Q: What are the two sequences?

A: The target is a WD40 repeat domain-containing protein from Caulobacteraceae, possibly a single domain of it: YKWGGSHTAVAWSPDGAFLITARQDNQLHGWRLTDVRDMRMGGYPSKIRNLAFLSKGQLLATPGAQGAVLWPFVGANGPMGREATEIGFDQSAMVALVAARPAHGRLVAGLDDGRVWVADPTAQGLDFVRADKGAAITALALSPDGRQVAWADEDGEAAVAEVGQ

The starting binder is a 123-residue nanobody: QVQLVESGGGLVQAGGSLRLSCAASGRTDSLNKMAWFRQAPGKEREFVAAVTWSGSTDYADSVKGRFTISRDNAKNTVFLQMNSLKPEDTAVYYCAAGLGRFMFLDEGTYDYWGQGTQVTVSS

Q: What does the site look like?

A: The target's strands supply charged residues such as R23, R37, R40 and E86, polar Q27, and nonpolar M39, M41, V69 and W71. Its loops add G42 to P45, A65, P79 to A84 and F89. The nanobody meets this surface mostly through CDR3, with help from its other loops and framework. Its numbering runs sequentially along the chain and follows no antibody scheme. All the structures here are computer models, and every outcome is a prediction drawn from them, not a measurement.

Q: Round 1 is D111→K in CDR3. What happens?

A: The change is predicted to be neutral. Neither aspartate nor lysine keeps a steady contact with the target, which probably explains why reversing the charge matters so little. The starting sequence remains the working design.

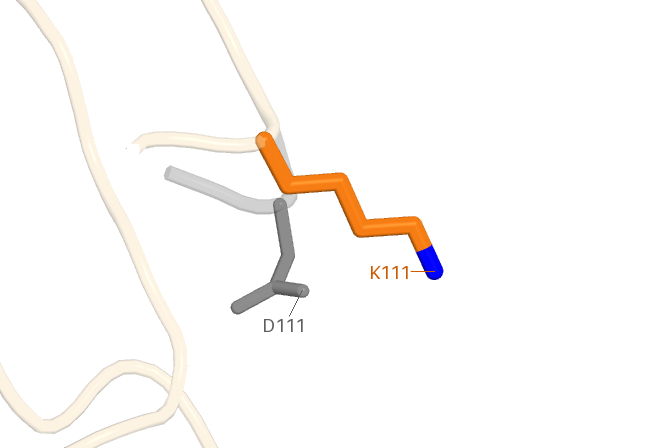
D111→K, with no target residue near enough to draw; close-ups show the old side chain in gray, the new one in orange and target residues in blue. Each close-up shows one of several predicted models, with close polar atoms joined by dashes; the text counts only contacts that most of the models share.

Q: What about M103→L, also in CDR3, in round 2?

A: It ranks about level and is not kept. Methionine packs against the target's M41 and W71. Leucine lies against G42 and G43 instead and forms a backbone hydrogen bond with G42, while the binder's F104 takes up contact with W71. One set of contacts seems to compensate for the other.

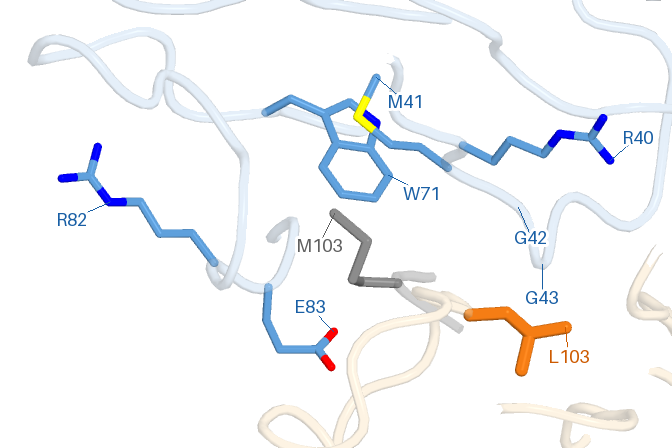
M103→L beside the target's M41, G42, G43 and W71.

Q: Round 3 changes the neighboring residue, F102→L. How does it fare?

A: Predicted affinity falls, so F102 stays. Its ring nestles among the target's G43, Y44, A65, V69, W71, A84 and E86, a largely nonpolar pocket. The leucine variant yields no reliable pose, so one can only infer that a smaller, branched side chain fills that space less well.

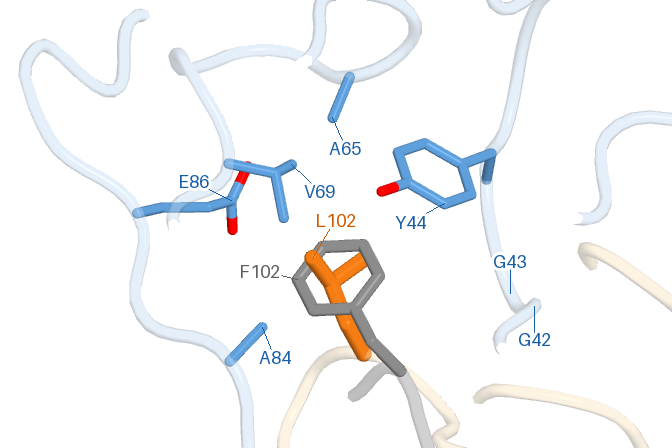
F102→L among the target's G43, Y44, A65, V69, A84 and E86.

Q: And G100→I in round 4?

A: This CDR3 change is predicted to be strongly deleterious and is dropped. Glycine only grazes the target's E83, and the isoleucine variant cannot be placed with confidence. The loop may need glycine's small size or backbone freedom, but the contacts do not settle that.

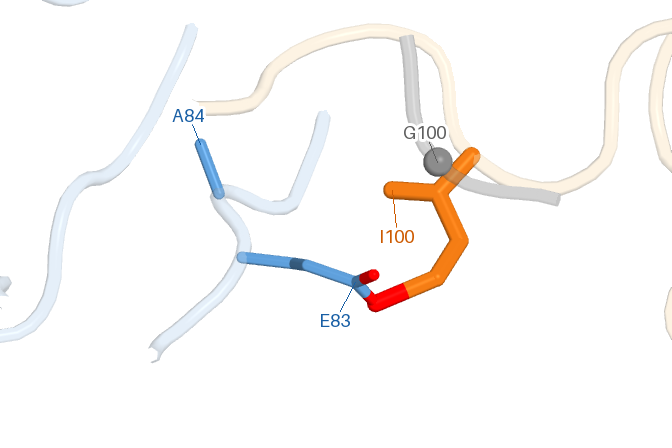
G100→I near the target's E83 and A84.

Q: What does R101→Y do in round 5?

A: The design ranks far lower, and R101 is retained. This CDR3 arginine forms a salt bridge with the target's E86 and rests against F89. Tyrosine could in principle pack on a ring, but it has no positive charge to offer E86. That is a plausible cause, although the variant has no dependable pose to inspect.

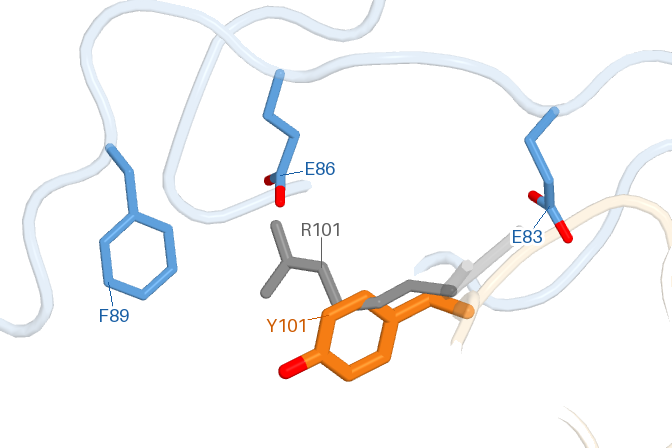
R101→Y with the target's E83, E86 and F89.

Q: Round 6 combines S56→T in CDR2 with T109→V in CDR3. What is the result?

A: Predicted affinity holds about steady, and neither change is adopted. Serine hydrogen-bonds to the backbone of the target's Y44, whereas threonine merely brushes G43, Y44 and P45. At 109, valine extends threonine's packing on R82 to G81 and E83. The binder's F102 also loses touch with Y44. The changes may offset each other, or each may matter little.

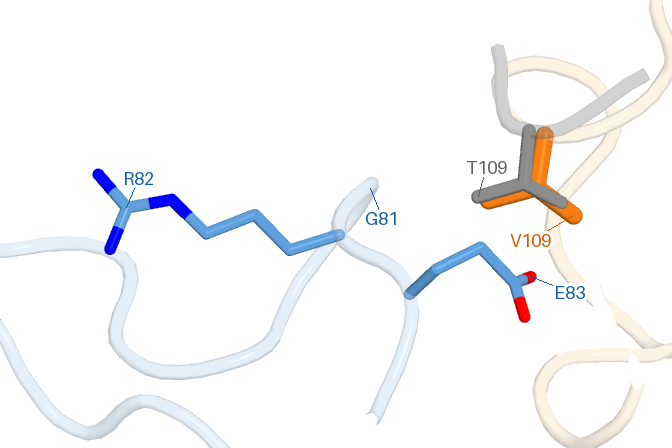
T109→V against the target's G81, R82 and E83.

Q: Round 7 moves to CDR1 with K33→M. How does it rank?

A: Higher, and it becomes the working design. Lysine forms a salt bridge with the target's E83, while methionine makes only glancing contact with G42 and G43. Elsewhere the binder's K64 moves away from the like-charged R40, but its D61 approaches the like-charged D25 and its F102 loses A84. These contacts do not explain the gain. Perhaps the bridge fails to repay the cost of stripping water from lysine.

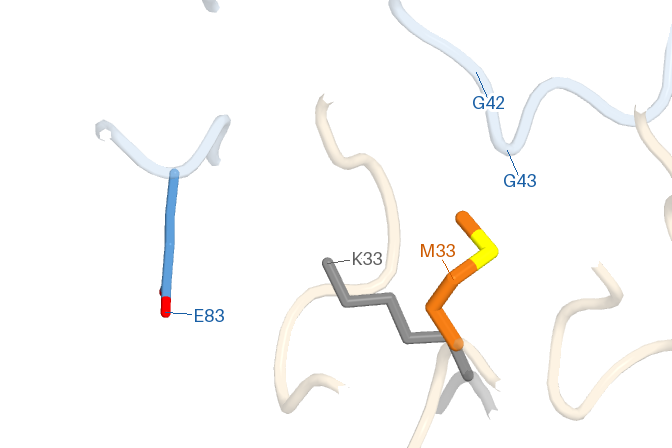
K33→M near the target's G42, G43 and E83.

Q: What follows from F104→V in round 8?

A: Predicted affinity rises, and the change is carried forward with M33. In the working design's model, this CDR3 phenylalanine lies against the target's M39, M41 and M80. Valine packs on P79 instead, and the binder's D58 stops packing on Q27. A compact hydrophobic side chain may let the loop settle more comfortably than a bulky ring does.

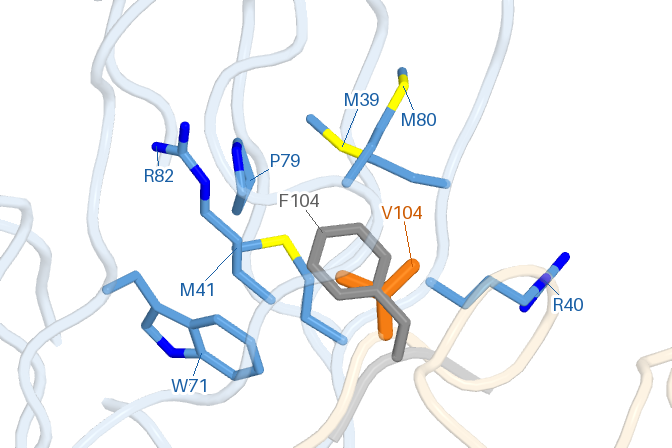
F104→V among the target's M39, M41, W71, P79 and M80.

Q: Round 9 is D106→E, again in CDR3. What does the extra carbon do?

A: It is predicted to be beneficial, so E106 joins the working design. Aspartate at this stage only skims the target's D38, M39 and R40. Glutamate forms a salt bridge with R37 and a hydrogen bond to the backbone of G81, and the binder's V104 gains a backbone hydrogen bond with R82. The charge is the same, so the benefit probably comes from reach.

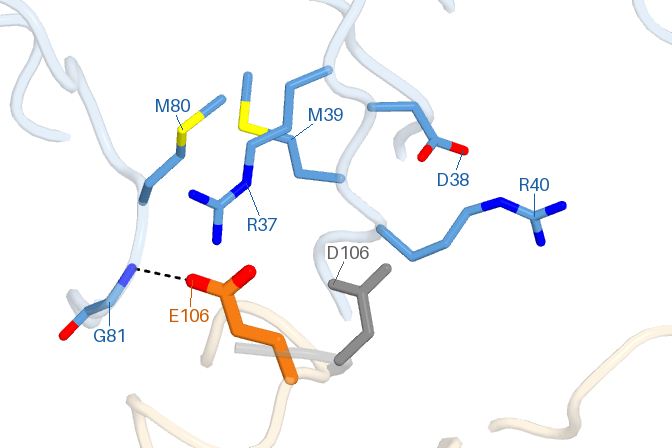
D106→E with the target's R37, D38, M39, R40 and G81.

Q: How about D58→R in CDR2, in round 10?

A: Predicted affinity falls sharply, and D58 stays. Aspartate hydrogen-bonds to the target's Q27 and the backbone of G43, and packs on G42. Arginine trades these for a salt bridge with D38 but presses against the positive R40. The binder's framework residue D61 also loses its salt bridges with R23 and R40. New hydrogen bonds from the binder's S54 and T57 apparently cannot make up for this, suggesting that the basic patch prefers acidic partners.

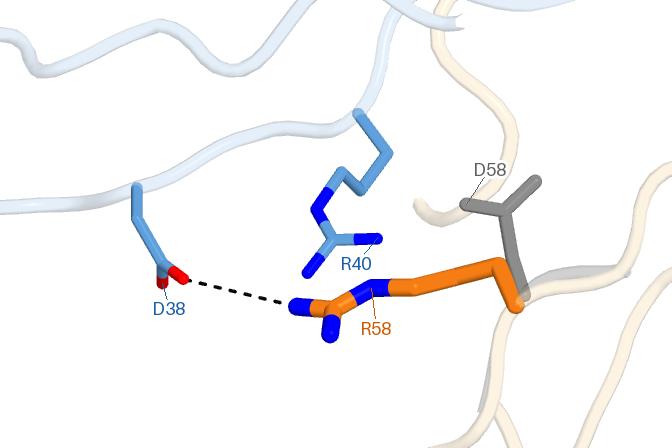
D58→R with the target's D38 and R40, the old binder laid onto the new pose.

Q: Round 11 tries S56→V. What comes of it?

A: The ranking hardly moves, so serine remains. It now rests on the target's P45, and valine spreads over G43 and Y44 as well. The binder's Y59 and G100 gain hydrogen bonds through their backbones to Q27 and E83, while its T52 loses G43. The extra contacts bring no predicted advantage, and the serine hydroxyl appears dispensable.

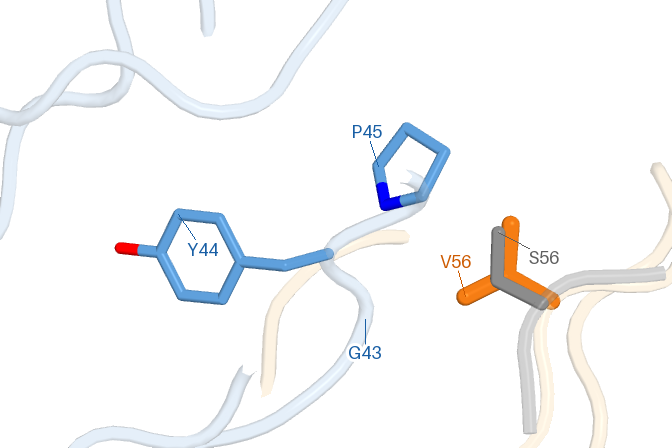
S56→V against the target's G43, Y44 and P45.

Q: And S56→N together with G108→D in round 12?

A: The pair ranks much lower and is set aside. Asparagine packs on the target's Y44 and P45, and position 108 in CDR3 has only faint contact with G81 either way. The notable shift is at the binder's E106, which gives up R37 and G81 for M39 and the backbone of R40. An added negative charge nearby might displace it, but neither change is tested alone.

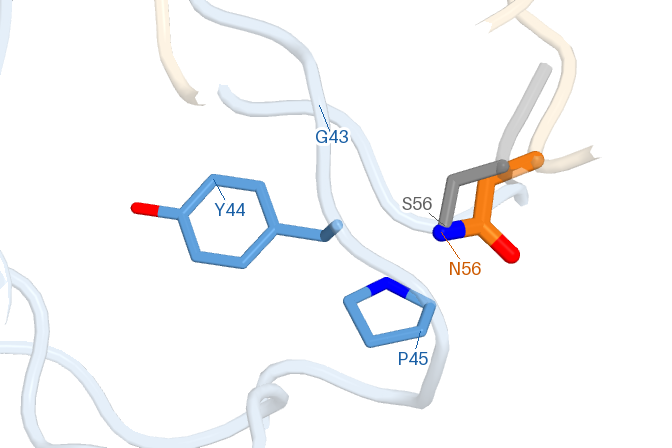
S56→N beside the target's G43, Y44 and P45.

Q: Round 13 applies F102→L to the present working design. How does it do here?

A: It is again predicted to be deleterious and is not kept. This time there is a pose to read. Leucine preserves the backbone hydrogen bond with the target's A84 and much of the packing, but no longer packs on A65 or A84. That supports the idea that the ring fills the pocket more completely.

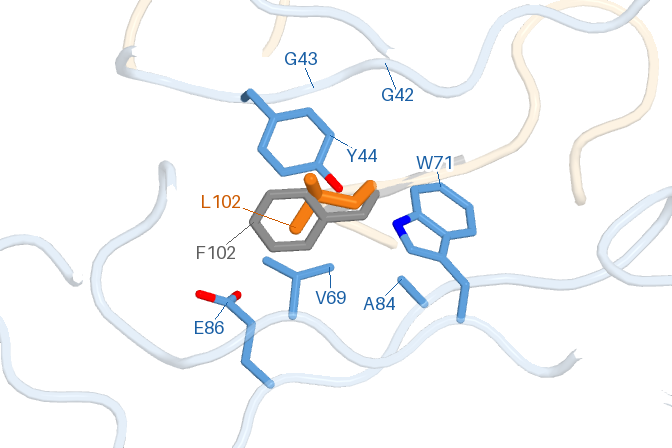
F102→L among the target's G43, Y44, V69, W71, A84 and E86.

Q: Round 14 pairs Y110→F with D111→K at the end of CDR3. What is the outcome?

A: Predicted affinity rises, and both enter the working design. Neither position holds a steady contact with the target before or after, so the contacts offer no explanation. An effect on loop shape or overall charge is possible. D111→K alone is predicted to be neutral in round 1, but that is a different background, so Y110→F cannot simply take the credit.

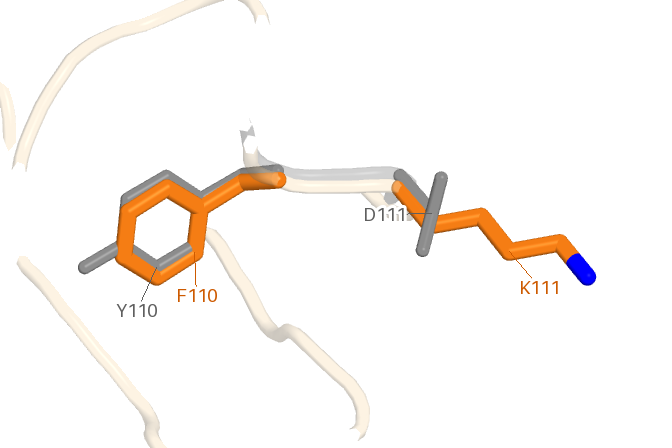
Y110→F and D111→K, with no target residue close enough to draw.

Q: What about L105→S in round 15?

A: This CDR3 change is predicted to be severely deleterious, so leucine stays. Both residues keep a backbone hydrogen bond with the target's R40 and pack against it, but serine loses G42. The binder's D58 also loses its hydrogen bond to Q27, although Y59 gains one. Leucine's nonpolar bulk probably covers this surface in a way that a small polar side chain cannot.

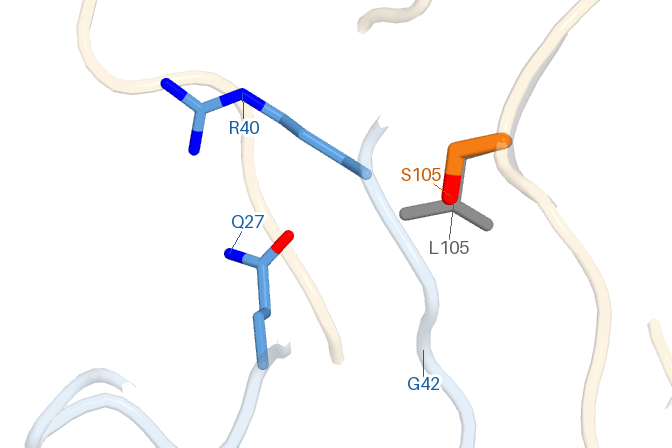
L105→S with the target's Q27, R40 and G42.

Q: Round 16 brings F102→M and E106→T. How do they rank?

A: Lower, and neither is adopted. Like leucine, methionine occupies the pocket without packing on the target's A65 or A84. Threonine loses glutamate's salt bridge with R37 and its hydrogen bond to G81, which it now scarcely reaches. The binder's M103 gains contact with E83. Either change could account for the predicted decline, and their shares cannot be separated.

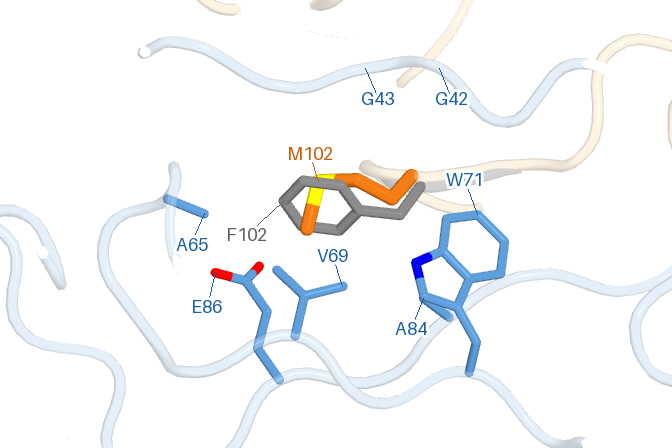
F102→M among the target's G43, A65, V69, W71, A84 and E86.

Q: Which design is best overall?

A: The one from round 14, carrying K33→M, F104→V, D106→E, Y110→F and D111→K. It ranks far above the start, and its interface is modeled with confidence. Its sequence is: QVQLVESGGGLVQAGGSLRLSCAASGRTDSLNMMAWFRQAPGKEREFVAAVTWSGSTDYADSVKGRFTISRDNAKNTVFLQMNSLKPEDTAVYYCAAGLGRFMVLEEGTFKYWGQGTQVTVSS

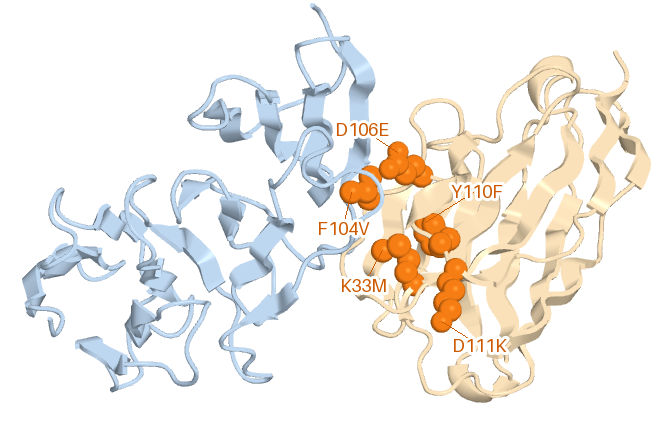
The final complex, with the target in pale blue, the binder in pale orange and side chains that differ from the start as orange spheres.

Q: So what does this target want from a binder?

A: The predictions favor an interface carried by CDR3. They favor phenylalanine at 102 in the pocket lined by the target's Y44, A65, V69, W71 and A84, with glycine at 100 and arginine at 101 to meet E86. Next come methionine or leucine at 103, compact valine at 104 against W71 and P79, leucine at 105 over R40 and G42, and glutamate at 106 to reach R37. Backbone hydrogen bonds tie this stretch to the target's R40, G42, R82 and A84.

Outside CDR3, the models favor aspartate at 58 for the target's Q27 and G43, and methionine over lysine at 33. They pair the binder's D61 with R23 and R40, and position 56 tolerates serine or valine. F110 and K111 help as a pair, for reasons the contacts do not show.

The predictions argue against bulk at 100, losing the charge at 101, a smaller side chain at 102, a small polar one at 105, and a positive charge at 58 beside the target's R40.